A glutamate near the end of a helix stood out on this patch of aldoketomutase, offering a binder both a charged side chain and an accessible backbone. Beyond it, the helix gave way to a loop rich in glycine, alanine and proline. A two-helix minibinder of 64 residues was varied against this site. Every structure and every change in binding described here was computed, and none was measured.

Target sequence: MPLIHTCYRIFEIERSVKFYEALGFEEVRRAPIRDEAINVFMNMPGDEGDGGPRLELTYNVGRDEPYDIGTGYGHIAITASDLDATLGRLAEQGIAPEKAPYRVREGGSRLCFVRDPDGYRIEIIEKVGPA

Starting binder sequence: SPEEEEFRAAATLVRAMAKALSKIIKKIEESGEYDAEDLDQARQIAEVYLKITRDFLEAIKRVQ

At the start, the target's glutamate, Glu92, formed a salt bridge with binder Lys23 and a backbone hydrogen bond with binder Gln41. On the binder's first helix, Leu13 rested against target Pro97 and Ala100, Met17 against Ala91, and Ala20 against Ala91 and Glu92. On the second, Ile52 met target Ala96. Each trial mutated the best binder so far, called the parent sequence.

The Val48Ser variant was predicted to associate far more readily than the starting binder. Valine, on the second helix, had only grazed target Gly94 and Ala96, whereas serine hydrogen-bonded to the Gly94 backbone, and binder Met17 gained contact with Ala96. Glycine leaves its backbone exposed, which probably suited a small hydroxyl better than a branched hydrocarbon. The mutation was carried forward.

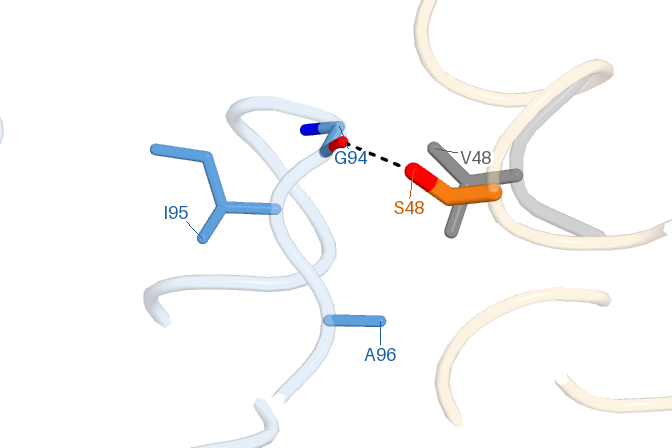
Val48Ser beside target Gly94, Ile95 and Ala96, with the old side chain gray, the new one orange and target residues blue. These views use one predicted model apiece and draw its polar contacts as dashes; the description keeps to bonds found in a majority of the models.

The Glu5Arg/Ala20Ser mutant was computed to be strongly affinity-reducing. On the first helix, Glu5 had formed a salt bridge with target Arg103, and Ala20 had lightly touched target Ala91 and Glu92. The mutant could not be placed reliably on the target. Repulsion between arginines was a plausible cause, although the two mutations were not tested separately.

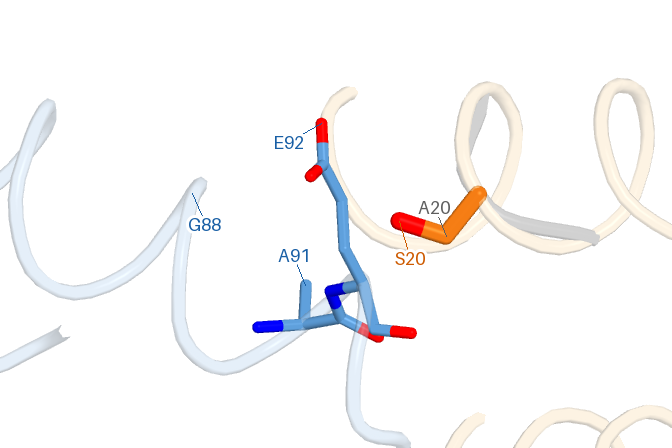
Ala20Ser near target Gly88, Ala91 and Glu92, with the variant laid onto the parent's pose.

With Gln44Arg, predicted binding improved. Glutamine, on the second helix, had scarcely reached target Gln93 and Gly94, but arginine hydrogen-bonded to the Gln93 backbone. Binder Ala20 and Ile45 also settled against target Glu92. Free carbonyls at the end of a helix tend to welcome a long, positive donor, which may explain the gain. Arg44 joined Ser48 in the parent sequence.

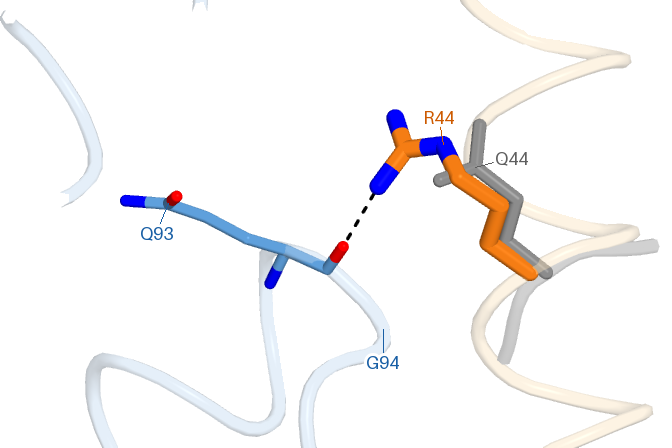
Gln44Arg beside target Gln93 and Gly94.

The Ala16Leu variant was expected to associate far less readily than the parent sequence. Alanine, on the first helix, had just brushed target Gly88 and Ala91. Leucine lay against Leu87 and Gly88, and binder Arg44 gained contact with target Gly94, but binder Ile45 lost its hold on Glu92 and Gly94. With these neighbours, added bulk on one helix may have disturbed the seating of the other.

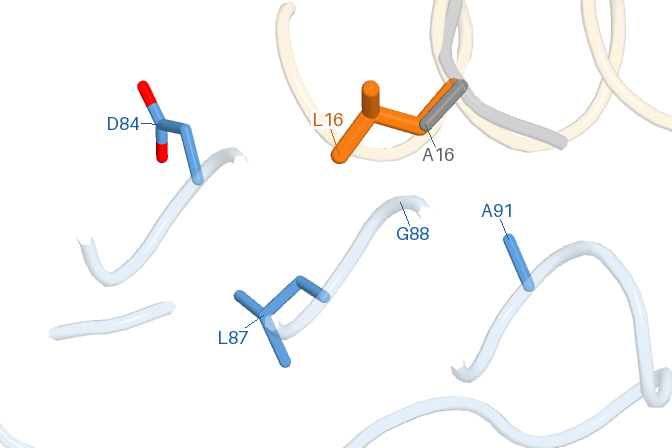
Ala16Leu among target Asp84, Leu87, Gly88 and Ala91.

The prediction classed Gln41Phe as affinity-reducing. On the second helix, a hydrogen bond to the backbone of target Glu92 gave way to a ring resting on Gln93. Binder Ala20 also lost contact with target Ala91 and Glu92, and Lys23 lost its salt bridge. The bulky ring seemed to have made its own contact at the expense of the surrounding fit.

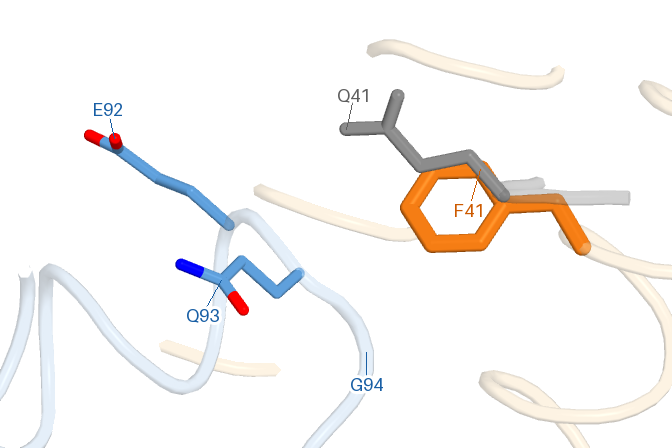
Gln41Phe beside target Glu92, Gln93 and Gly94.

In the case of Val63Arg, modelled binding suffered badly. Valine, at the far end of the second helix, had made no lasting contact with the target, yet the variant had no dependable bound arrangement. The contacts did not explain this result.

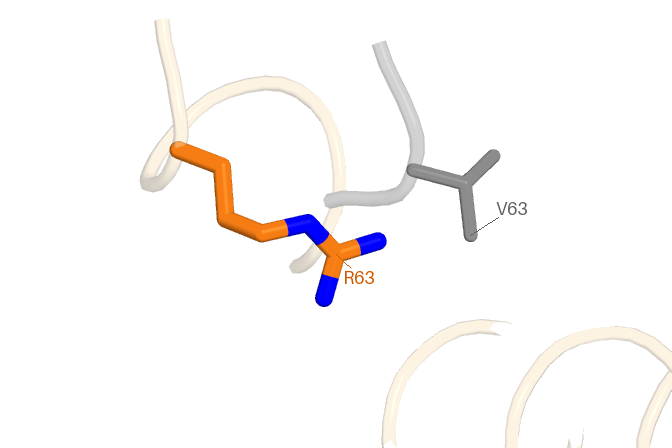
Val63Arg laid onto the parent's pose, with no target residue near enough to be drawn.

The Leu13Met variant was predicted to associate far less readily than the parent sequence. Both side chains lay against target Leu87, Pro97 and Ala100, and binder Ile52 even gained contact with target Ala96, so the contacts alone gave no reason for the loss. Branched leucine may have fitted this nonpolar patch more snugly than methionine, which also has more flexibility to give up on binding.

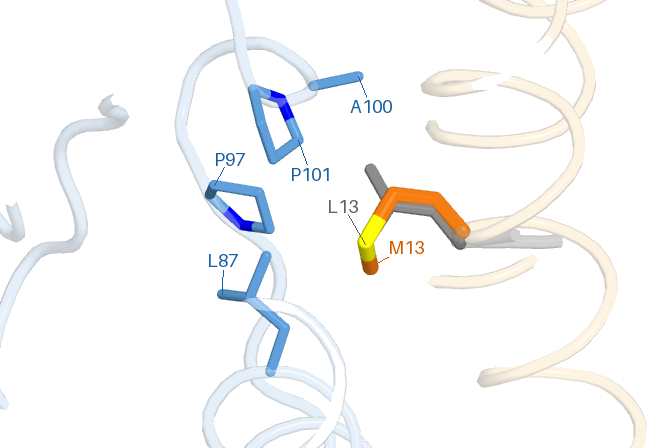
Leu13Met among target Leu87, Pro97, Ala100 and Pro101.

Glu5Gln was computed to be strongly affinity-reducing. Glutamate had lain against target Arg103 and paired with its charge, whereas the glutamine variant yielded no trustworthy complex. Because glutamine keeps nearly the same size and shape, this trial pointed to the negative charge as the property that mattered.

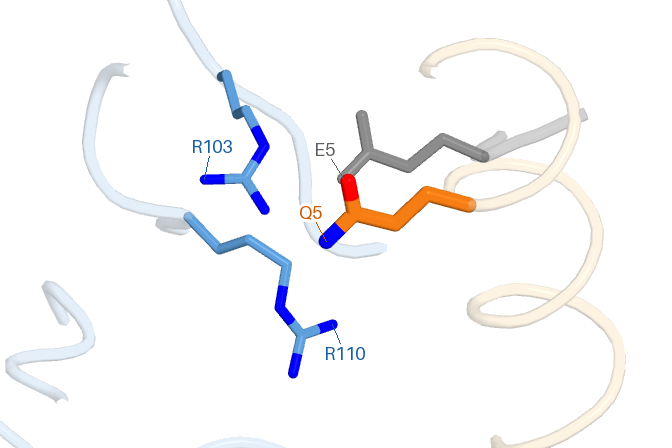
Glu5Gln near target Arg103 and Arg110, with the variant superimposed on the parent's pose.

As for Lys23Asn, predicted binding was essentially unaffected. The shorter, neutral side chain on the first helix gave up the salt bridge with target Glu92 and found no regular partner, while binder Ile45 also lost contact with Glu92. This ion pair apparently contributed little, as is common where water competes for both charges. The parent sequence kept Lys23.

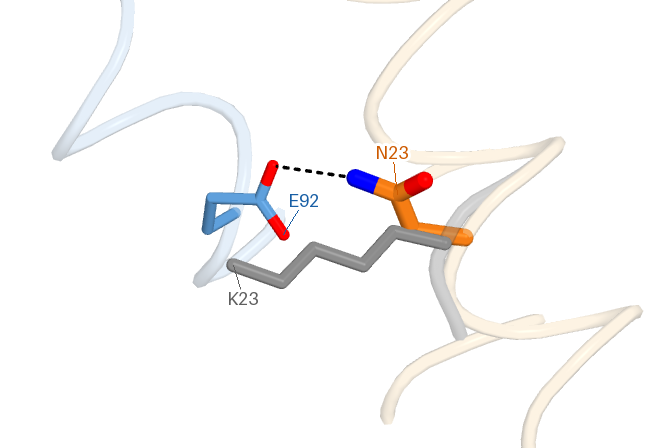
Lys23Asn beside target Glu92.

The Glu5His/Ile52Thr variant was expected to associate far less readily than the parent sequence. Glu5 had paired with target Arg103, while Ile52 had only skimmed target Ala96, and no convincing complex emerged once both were replaced. Histidine cannot supply a negative charge, which was the likelier explanation, although a cost from threonine could not be excluded.

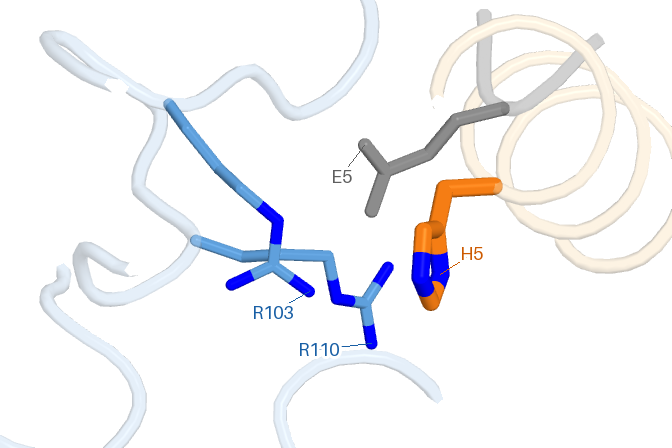
Glu5His near target Arg103 and Arg110.

Gln41Val was classed as affinity-neutral in the prediction and was not adopted. Valine gave up the hydrogen bond to the backbone of target Glu92 and made only glancing contact there. That bond therefore seemed dispensable, and the earlier penalty for phenylalanine more likely arose from its bulk.

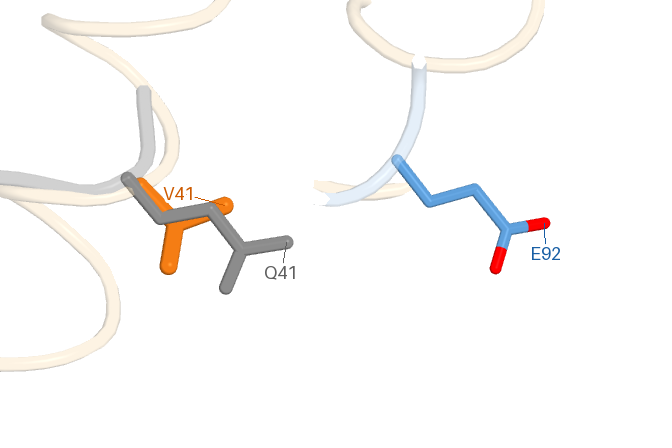
Gln41Val beside target Glu92.

With Glu5Trp/Lys51Arg, modelled binding fell sharply. In the parent sequence, Glu5 had bridged to target Arg103, and Lys51, on the second helix, had hydrogen-bonded to the backbone of target Glu98. The variant's position on the target was uncertain. Loss of the acid again offered an explanation, while the share of Arg51 remained unknown.

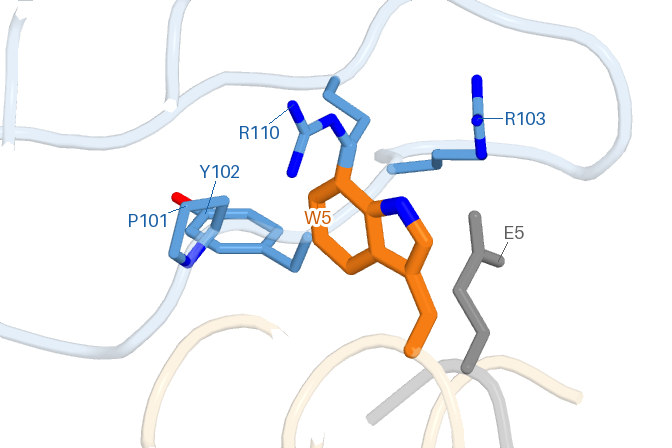
Glu5Trp near target Pro101, Tyr102, Arg103 and Arg110.

The Leu13Gly/Lys51Glu variant was predicted to associate far less readily than the parent sequence, and no reliable binding geometry was found. Glycine removed the side chain that had covered target Leu87, Pro97 and Ala100. Glutamate replaced the donor to the backbone of target Glu98, itself an acidic residue. Either change could have been costly, and glycine may also have loosened the helix.

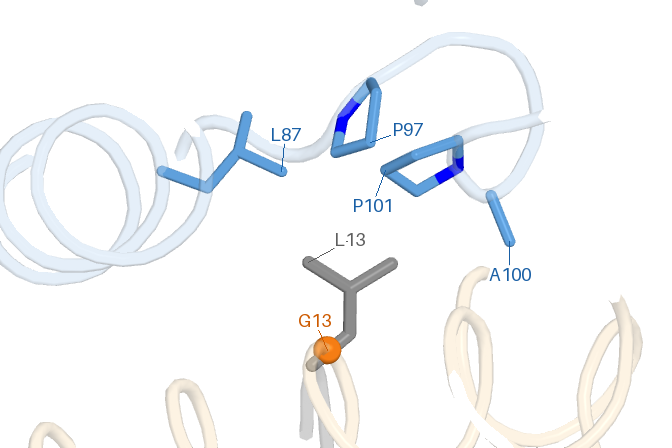
Leu13Gly among target Leu87, Pro97, Ala100 and Pro101.

Arg44Met was computed to be strongly affinity-reducing. Methionine is long but can neither carry a charge nor donate the hydrogen bond that arginine had made to the backbone of target Gln93, and the mutant could not be positioned with confidence. Taken with the original glutamine, this suggested that the position needed both reach and a good donor.

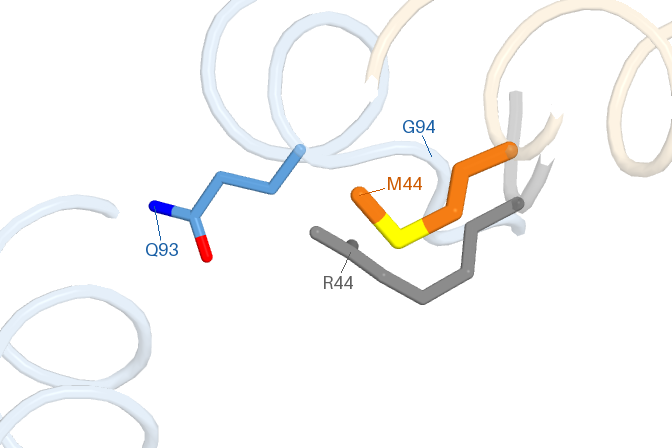
Arg44Met beside target Gln93 and Gly94.

In the case of Ala16Leu/Met17His, predicted binding improved. Leu16 lay against target Leu87 and Gly88, and its neighbour His17 kept methionine's contacts with target Ala91 and Ala96. Binder Ser48 exchanged its hydrogen bond to target Gly94 for simple packing, and binder Thr12 drew away from target Asp84. Ala16Leu alone had done far worse on this same parent, so His17 evidently changed how leucine was accommodated. Binder Ile45 now kept its contacts, perhaps because the compact ring let both helices stay seated. Met17His was never tried alone, and both mutations entered the parent sequence.

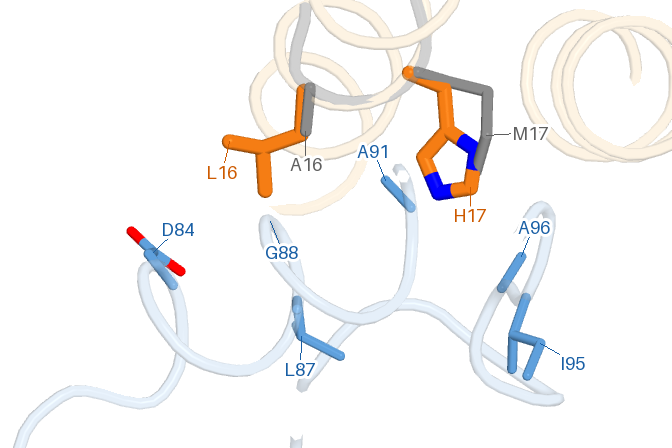
Ala16Leu/Met17His among target Asp84, Leu87, Gly88, Ala91, Ile95 and Ala96.

The Ala9Ile variant was expected to associate far less readily than this new parent sequence. Alanine, on the first helix, had sat lightly by target Ala100 and Pro101, whereas isoleucine pressed against Pro101 and Arg110. The added contact did not account for the loss, though a β-branched side chain may have crowded the loop or strained its own helix.

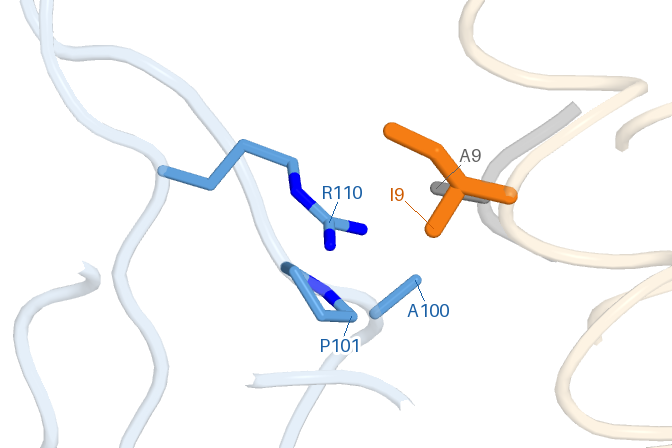
Ala9Ile near target Ala100, Pro101 and Arg110.

The prediction classed Ala20Asn as strongly affinity-reducing. Asparagine met target Ala91 and Glu92 as alanine had, but binder Lys23 lost its salt bridge with Glu92. Since Lys23Asn had shed that bridge at little cost, the likelier problem was a larger, polar group in a space suited to a methyl.

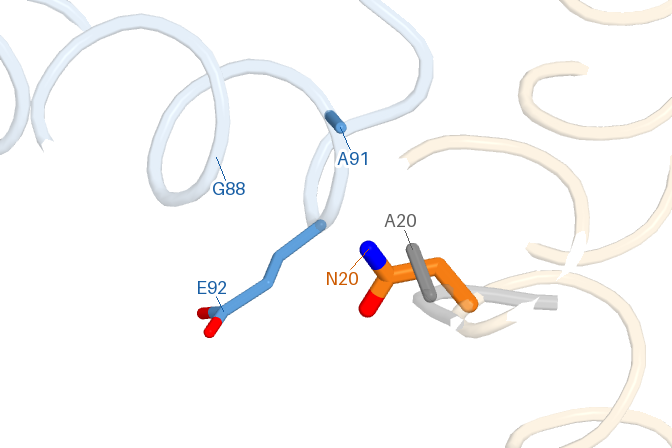
Ala20Asn beside target Gly88, Ala91 and Glu92.

With Thr12Lys/Leu16Tyr, modelled binding suffered. Threonine, on the first helix, had hardly touched target Asp84, whereas lysine formed a salt bridge with it but also approached the like charge of target Arg110. Tyrosine kept leucine's contacts with target Leu87 and Gly88 and extended to Asp84. Repulsion or the larger ring may have outweighed the new contacts, but the trial could not distinguish them.

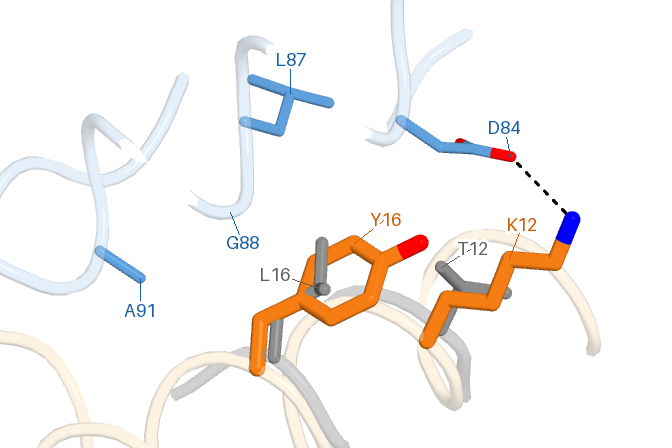
Thr12Lys/Leu16Tyr among target Asp84, Leu87, Gly88 and Ala91.

The best design of the series was Ala16Leu/Met17His/Gln44Arg/Val48Ser. It was predicted to bind far better than the start, with a confidently modelled interface.

Final binder sequence: SPEEEEFRAAATLVRLHAKALSKIIKKIEESGEYDAEDLDQARRIAESYLKITRDFLEAIKRVQ

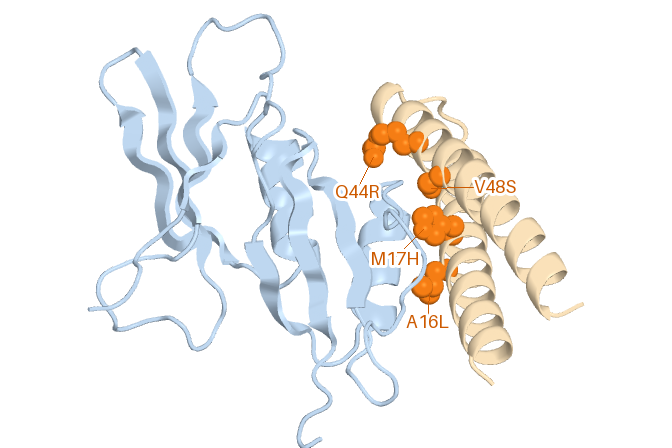
The whole final complex, with the target pale blue, the binder pale orange and the side chains that differ from the start shown as orange spheres.

On the binder's first helix, the predictions favored glutamate at position 5, facing target Arg103, and leucine at 13, on the nonpolar patch of Leu87, Pro97 and Ala100. They preferred small alanines at 9 and 20, and rewarded leucine at 16, against target Leu87 and Gly88, only in company with histidine at 17. On the second helix, they favored arginine at 44 to reach the backbone of target Gln93, and a small serine at 48 beside Gly94. Binder Ile45 rested on target Glu92 and Gly94, and Lys51 bonded to the backbone of Pro97 and Glu98, although neither was varied alone.

The polar links from binder positions 23 and 41 to the conspicuous Glu92 each appeared dispensable. The predictions went against removing the acid at 5 or the donor at 44, replacing Leu13, adding bulk at 9, 20 or 41, pairing Lys12 with Tyr16 and, for no evident reason, placing arginine at 63. Overall, they favored a close fit of both helices over extra contact from any one large side chain.